Side-chain choices in a minibinder for a DUF1934 protein

The target is a DUF1934 domain-containing protein from Acidaminococcaceae, and the sequence used here may be one domain of it: MQKAIITVSGVSRNSDGTTRLETVNSGTFIEKNGYCYARYEETEASGLAGTTTTVKWNASQVSLIRHGAYEMHQEFAEGGSYAGDYRTPYLMIPIETKTKKVRVKKLPYGWKIQLEYDLVYAAADVNRMSTTITVDLR

The site spans several strands and their neighboring loops, mixing hydrophobic side chains with polar and acidic ones. The starting design is a helical minibinder of 70 residues: MKKKFSEAQKKEARRKIRRALEEAGPEASFLAVLIRGFMGLLQAGEPDYAPELEELVREEYDKHMAKFGQ

Backbone model:
């Protein structure tokens, strides 16, 4: 296992406005069986403290898996739709993830993952999401 | 420890809650409005406000439903 710095930057847009969040996380990286994995512990900076987050990816697909205080599983593939439950300490939220764009770029000392997707939940509300994940192996 | 909204944050939260209730009309769902509000908190990285958000949604929901004869 190799140490990594995982930066997650997101923009969420809905009818109520725009929200931005960026976190910098210390974690680990491995590459196994054609997939890359980055894993880190969430902190208060993301609001998901007590949660372990795993990002799994190849050239065209990304999985985001959260376990602990917050539990969630999302699959991202261009044009795909993935339905799942998002469990929080307060609620269980049925969410559908509709992926518009997945771009995975290998860099000299890491990776850059760009995701554009819609989150669809209660009363057909939609959050339009742009998320960038960088994994720095230096 | 639970977080409390400032008075400005409460005003904005109530405005958003009222708008959602007005869009739904007499068939408004308490849970649907609460989930919408919580998703906003989660996306903003502020889920610790969830208990106070629930209180605000309850207050505004009850006022809204009273208009239709309970």
């Amino acid at each position: 296992m190799q140490k990594a710095i995982i930066t997650v930057s997101g923009v969420s847009r809905n009818s109520d406005g725009t929200t931005r969040l960026e976190t910098v996380n210390s974690g680990t990286f491995i590459e196994k069986n054609g997939y890359c994995y980055a894993r880190y512990e969430e902190t208060e900076a993301s609001g998901l403290a007590g949660t372990t987050t795993t990002v799994k990816w190849n050239a065209s697909q990304v999985s985001l898996i959260r376990h602990g205080a917050y539990e969630m599983h999302q699959e991202f593939a261009e044009g795909g739709s993935y339905a799942g439950d998002y469990r929080t300490p307060y609620l269980m939220i049925p969410i559908e993830t509709k992926t518009k764009k997945v771009r995975v770029k290998k860099l000299p000392y890491g990776w850059k993952i760009q995701l554009e997707y819609d989150l669809v939940y209660a009363a057909a509300d939609v959050n339009r999401m742009s998320t960038t994940i960088t994994v720095d192996l230096r | 420890m639970k977080k409390k909204f400032s008075e400005a944050q409460k005003k904005e939260a109530r405005r958003k809650i009222r708008r959602a209730l007005e869009e739904a009309g007499p068939e408004a769902s308490f849970l649907a409005v609460l989930i919408r509000g919580f998703m906003g908190l989660l996306q903003a990285g502020e889920p610790d406000y969830a208990p106070e958000l629930e209180e605000l949604v309850r207050e505004e929901y009850d006022k809204h439903m009273a208009k239709f004869g309970q």

Binder helix 2 lies against target residues Y86, L91, I93, I95, Y121 and M129, and also reaches the acidic D16 and D125. Helix 1 meets target D16 too, while helix 3 sits by target G47, Y70 and Y90.

All structures and outcomes here are computed predictions, not measurements. Each step compares a variant with the baseline, meaning the best design so far.

Step 1 makes the substitution A44S in helix 2, where the alanine only grazes target T19. The change is predicted to destabilize the complex severely, and the model finds no reliable placement for the binder. Serine favors a helix less than alanine does, which may matter, but so faint a contact does not explain so large an effect.

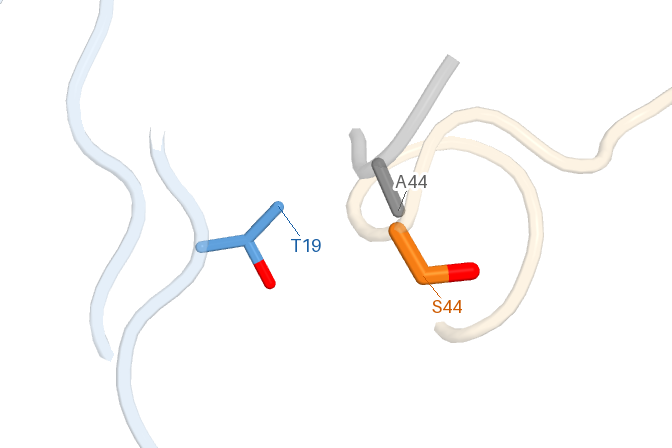
A44S beside target T19, with the old side chain in gray, the new one in orange and the target in blue. Each close-up shows one of several predicted models, with close polar atoms joined by dashes; only those that persist from model to model count as bonds in the text.

Step 2 tries R36N+M39F+A44Y, all in helix 2. Binder R36 forms salt bridges with target D16 and D125, hydrogen-bonds to S15 and leans on Y121. M39 rests against target I93, I95 and Y121, and A44 is near target T19. By the model, this variant is far less likely to bind, with no dependable pose. Lost charge pairing and crowding by the new rings are both plausible causes, and cannot be separated here.

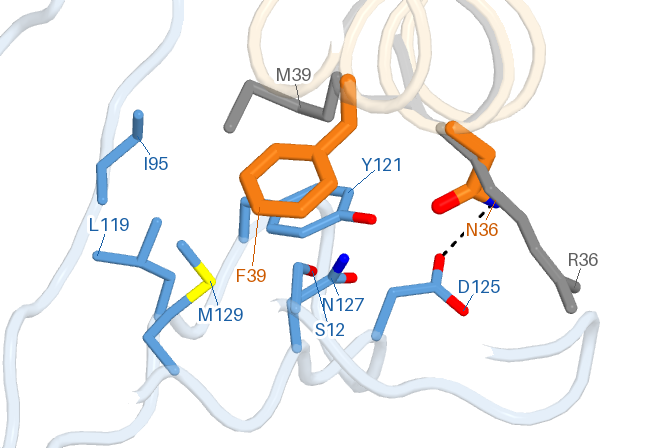
M39F and R36N, with target residues including I95, Y121 and D125.

Step 3 is Q43F, toward the end of helix 2, where the glutamine lies against target S12 and M129. The modelled interface improves greatly, and the variant becomes the baseline. The phenylalanine keeps those partners and adds target L119 and N127, probably because a broad nonpolar ring covers this strand surface more fully. Elsewhere, binder D48 gains a hydrogen bond to target Y90, while binder R19 loses its salt bridge to target D16 and binder I35 loses contact with target I93.

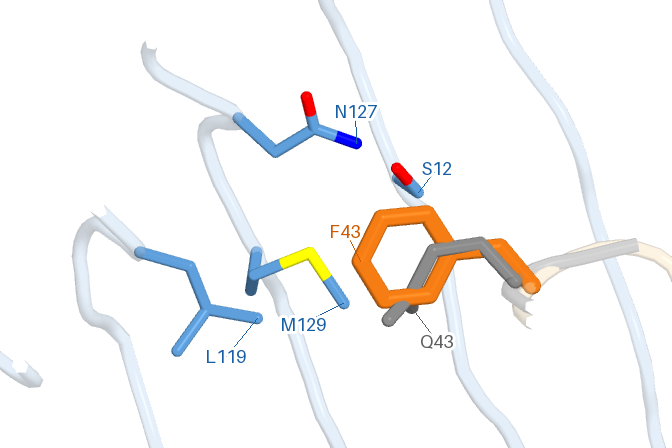
Q43F among target S12, L119, N127 and M129.

Step 4 combines R36K+F43Q+G45M. Binder R36 pairs with target D16 and D125, F43 covers the patch around target L119, and the loop residue G45 skims target L21, S46 and G47. The set is predicted to be highly damaging, and no trustworthy bound arrangement emerges. It undoes the previous gain, but the other substitutions may contribute: lysine keeps arginine's charge without its hydrogen-bonding geometry, and methionine restricts a loop more than glycine does.

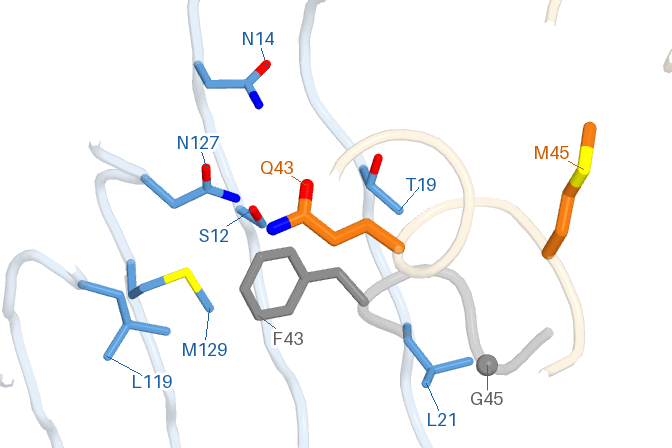
F43Q and G45M laid onto the earlier design's pose, near target S12, T19, L21, L119 and M129.

Step 5 introduces E7P+G40N+E52D, in helices 1, 2 and 3 respectively. None of the original residues has a lasting contact with the target. The combination is predicted to improve binding, and all three substitutions pass into the baseline alongside F43. Binder N40 now hydrogen-bonds to target N14 and D16, while P7 and D52 still make no steady contact. An amide suits that polar edge of the site, so G40N is the likeliest contributor, though it is not tested alone.

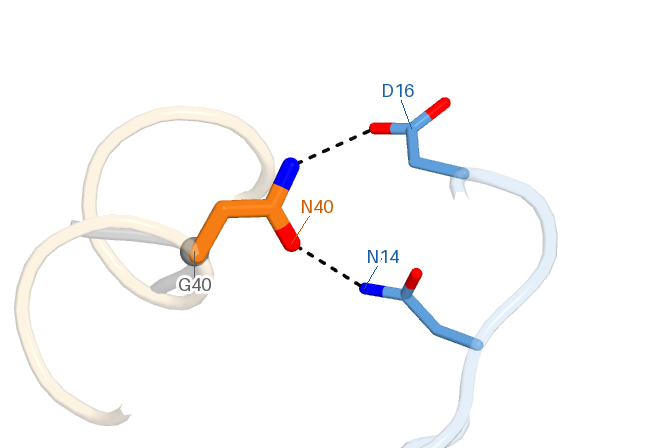
G40N with target N14 and D16.

Step 6 tests I35Y+M39Y+D48N. In helix 2, I35 touches target Y121 and A122, and M39 touches target I93, I95 and Y121. In helix 3, D48 hydrogen-bonds to target Y90 but sits near the like charge of target E44. The modelled interface deteriorates sharply. Y35 lies against target L91, I93 and P94 instead, Y39 keeps the methionine's partners and hydrogen-bonds to the P94 backbone, and N48 hardly reaches Y90. The new contacts do not account for the loss, though two bulky rings with polar tips may fit this hydrophobic patch poorly.

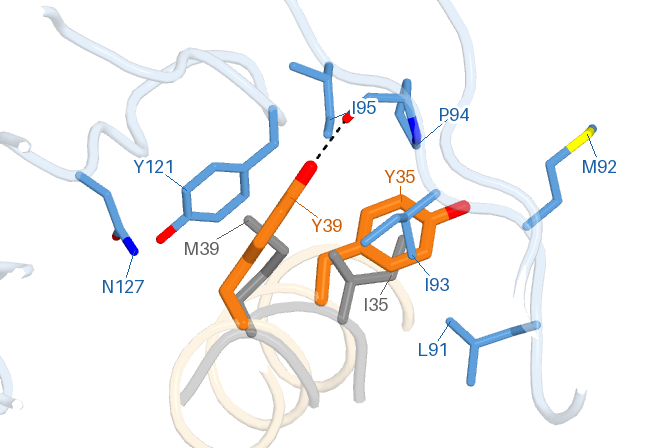
M39Y and I35Y, with target residues including L91, I93, P94, I95 and Y121.

Step 7 makes A32S in helix 2, where the alanine brushes target A122 and D125. The substitution is predicted to be tolerated, without benefit, so the baseline stays. Serine makes the same glancing contacts, suggesting that its hydroxyl finds no useful partner at this rim position.

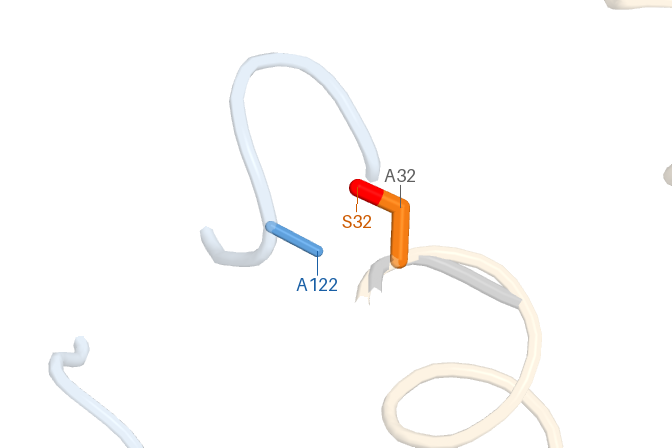
A32S next to target A122.

Step 8 is F43K, replacing the ring that in this baseline rests on target S12, L119 and M129. By the model, the variant is about as likely to bind, and F43 is kept. Lysine retains S12 and M129 but misses L119. Its long hydrocarbon stem may partly stand in for the ring, so an aromatic residue does not appear essential in this background.

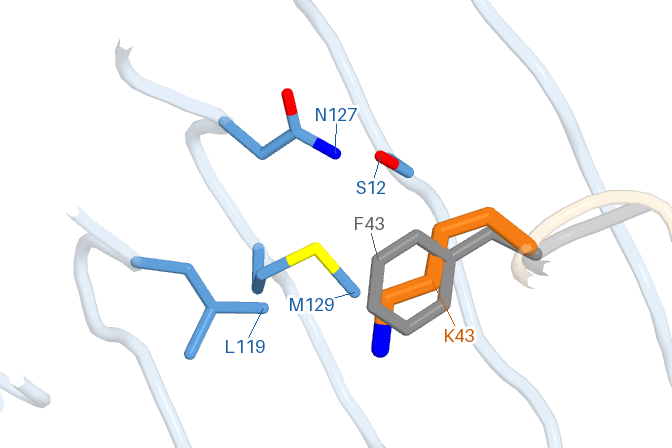
F43K among target S12, L119, N127 and M129.

Step 9 brings together F38V+M39S+P51R. In helix 2, F38 nestles among target T88, Y90, L91 and I93, and M39 covers target I93, I95 and Y121. P51 in helix 3 rests on target Y90. Together the substitutions are predicted to impair binding, and they are dropped. V38 keeps only Y90 and L91, S39 keeps only Y121, and R51 still meets Y90. The shorter side chains probably leave hydrophobic surface uncovered, which new contacts from binder L42 to target T88 and binder F43 to target N127 do not offset.

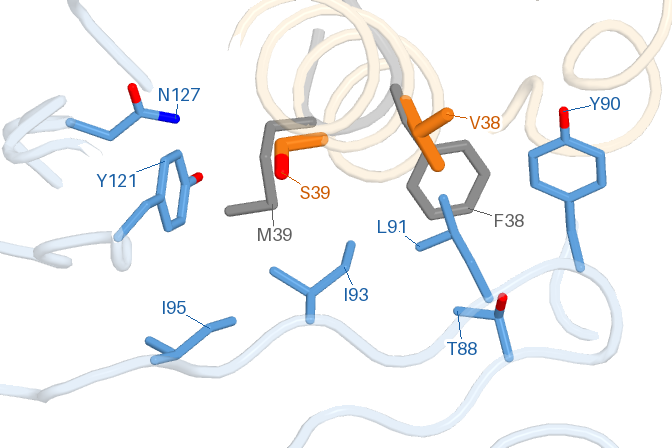
F38V and M39S, with target residues including T88, Y90, L91, I93, I95 and Y121.

Step 10 takes D48N alone, changing the aspartate that hydrogen-bonds to target Y90 and lies close to target E44. The modelled interface is no better or worse, and the baseline stands. Asparagine removes the charge repulsion but also loses the hydrogen bond, so the effects may cancel. This points to one or both tyrosines as the likelier trouble in step 6.

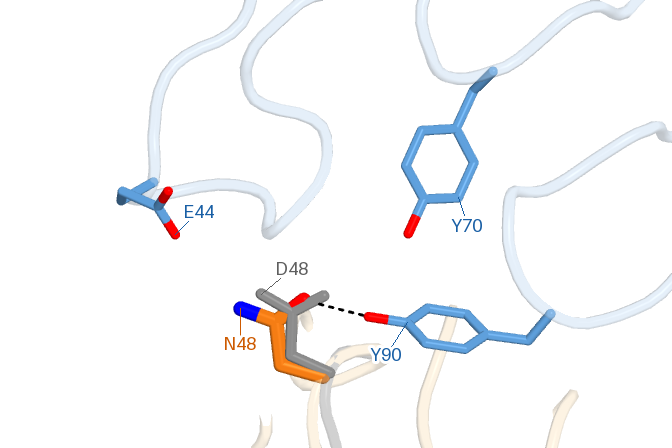
D48N with target E44, Y70 and Y90.

Step 11 tries A44M, at the helix 2 alanine that lightly touches target T19 and L21. Predicted stability of the complex is essentially unchanged, and A44 remains. Methionine settles against T19 without any evident reward. Set beside step 1, this hints that a nonpolar, helix-favoring residue matters more here than a small one.

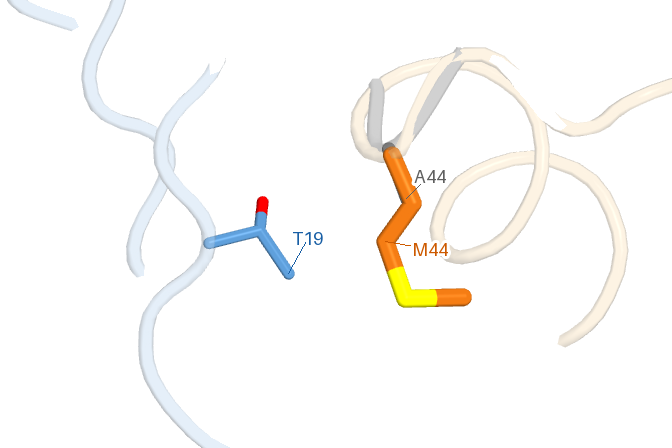
A44M beside target T19.

Step 12 applies R36Y+F43L+D48W. Binder R36 engages target S15, D16 and D125, F43 covers target S12, L119 and M129, and D48 hydrogen-bonds to target Y90. The variant is predicted to destabilize the complex greatly. The binder shifts position: Y36 scarcely reaches D125, L43 meets target N127 instead, and W48 has no steady partner. Binder I35 also leaves target Y121 and A122, and N40 loses its bond to target D16. Removing the arginine may release an anchor, although the other substitutions could share the blame.

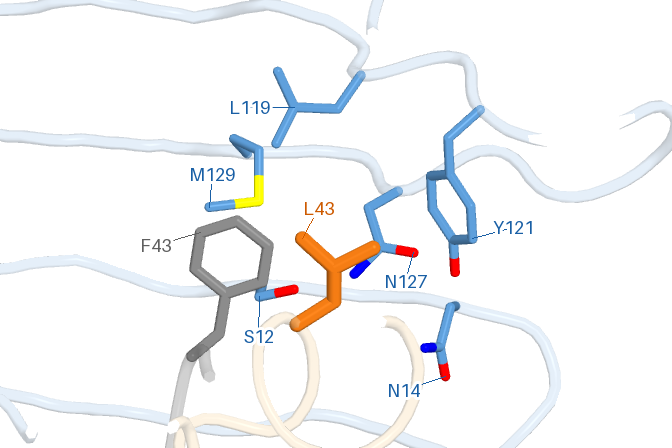
F43L, with target residues including S12, L119, N127 and M129.

Step 13 is K16R+I35F+M39V. K16 in helix 1 lies against target D16, I35 against target Y121 and A122, and M39 against target I93, I95 and Y121. The trio is predicted to be tolerated, with no gain to carry forward. R16 still meets D16, V39 keeps only Y121, and F35 touches target I93, P94 and A122. The larger residue at 35 may cover some of what the smaller one at 39 gives up, particularly I93.

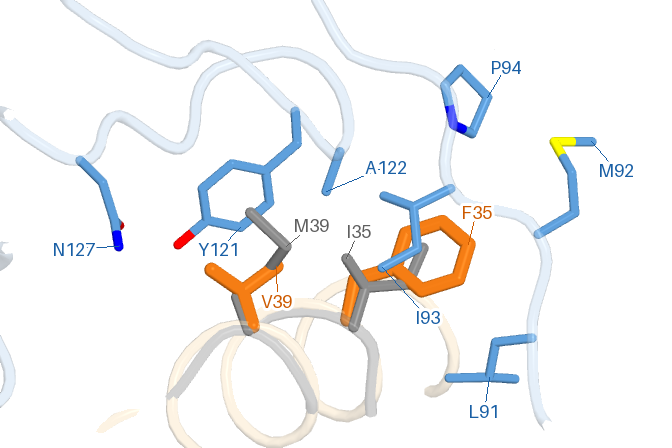
I35F and M39V, with target residues including I93, P94, Y121 and A122.

Step 14 makes E27G+I35V+A50F. The binder's loop residue E27 has no lasting target contact, I35 touches target Y121 and A122, and A50 in helix 3 touches target Y90. Predicted binding hardly moves, and the baseline is retained. Valine keeps the isoleucine's partners, and F50 reaches target L91 as well as Y90, but binder P51 loses its contact with Y90. The ring may simply trade one contact for another.

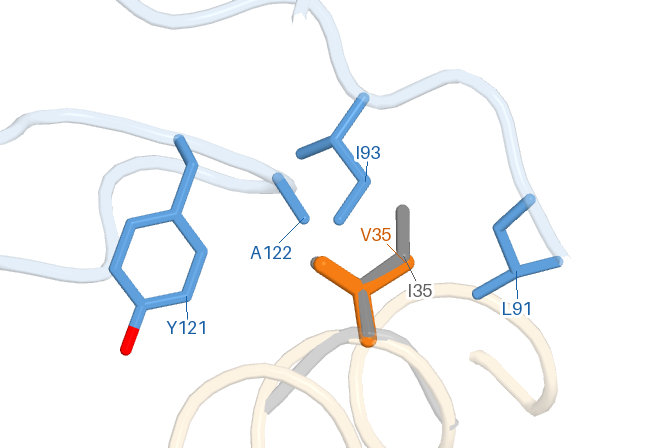
I35V with target L91, I93, Y121 and A122.

Step 15 uses I35V+F43Q+A50F. Binder I35 and A50 start with the same partners as in step 14, and F43 lies on target S12, L119 and M129. By the model, binding is about equally likely, so nothing is adopted. V35 keeps target Y121 and A122, F50 adds target L91, and Q43 loses L119. Given step 3, a clear penalty might be expected, and the contacts do not explain its absence. Support from N40 or F50 could make the ring at 43 less important.

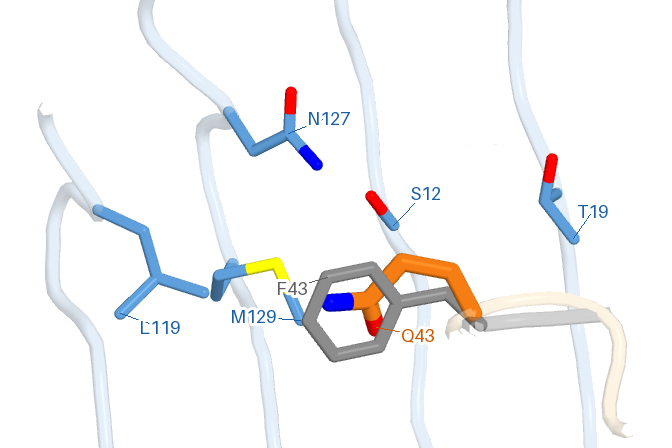
F43Q among target S12, T19, L119, N127 and M129.

Step 16 tests F38M, at the helix 2 ring that contacts target T88, Y90, L91 and I93. The modelled interface holds level, and F38 stays. Methionine gives up Y90 but still reaches T88, L91 and I93. Valine in step 9 misses T88 and I93, so hydrophobic reach may count for more than aromaticity, though that variant carries other substitutions too.

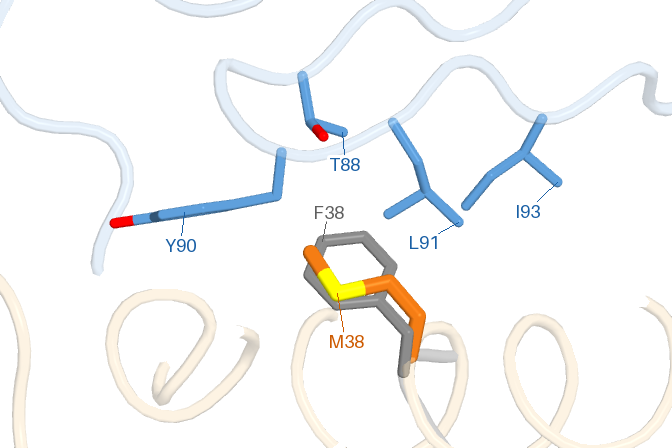
F38M with target T88, Y90, L91 and I93.

Step 17 isolates A50F, at the helix 3 alanine resting on target Y90. It is predicted neither to improve nor to impair binding appreciably, and is not kept. The ring adds target L91, while binder L42 loses contact with target Y86. As in step 14, a local gain appears to be balanced by a loss nearby.

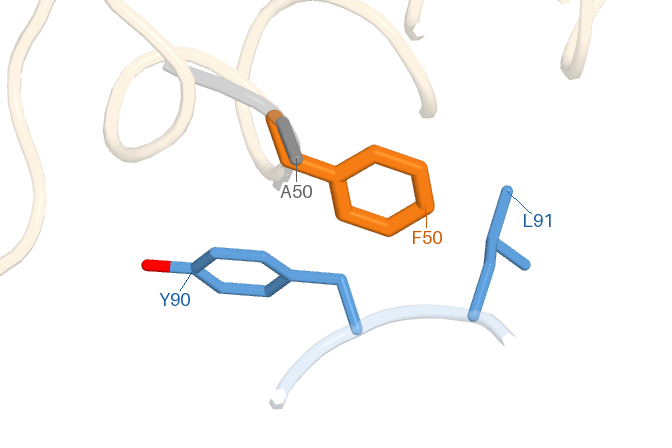
A50F beside target Y90 and L91.

The best design overall is the baseline from step 5, which carries E7P+G40N+Q43F+E52D. Its interface is confidently predicted, and by the model it is far more likely to bind than the starting design. Its sequence is: MKKKFSPAQKKEARRKIRRALEEAGPEASFLAVLIRGFMNLLFAGEPDYAPDLEELVREEYDKHMAKFGQ

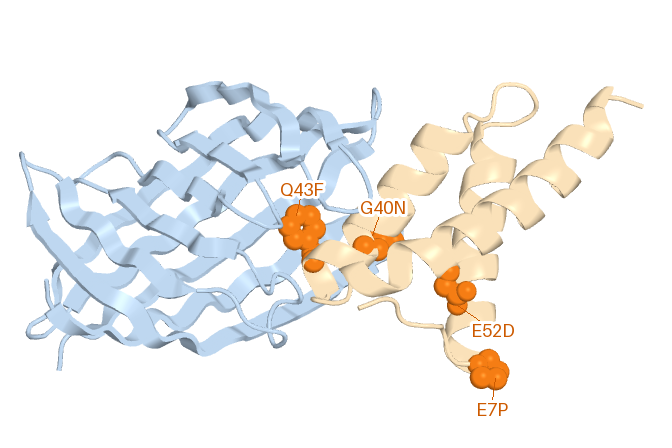
The whole final complex, with the target in pale blue, the binder in pale orange and the side chains that differ from the start as orange spheres.

For this target, the predictions favor a binder whose helix 2 lays hydrophobic side chains, at positions 34, 35, 38, 39 and 42, across target Y86, L91, I93, I95, Y121 and A122. Phenylalanine or methionine suits 38. Isoleucine or valine at 35 works with methionine at 39, as does phenylalanine at 35 with valine at 39. Phenylalanine at 43, facing target L119 and M129, gives the only predicted gain traced to a single substitution, although lysine, and glutamine in one combination, are tolerated in the later background.

At the polar edge, the predictions favor arginine at binder position 36, paired with target D16 and D125, and asparagine at 40, hydrogen-bonded to target N14 and D16. Both preferences rest on combined substitutions, but every variant lacking R36 fares far worse. Helix 3 supports the interface around target Y90, with no predicted benefit from neutralizing D48 or enlarging A50. The changes the predictions discourage are serine at 44 and combinations that remove R36, put tyrosines at both 35 and 39, or shorten 38 and 39 together.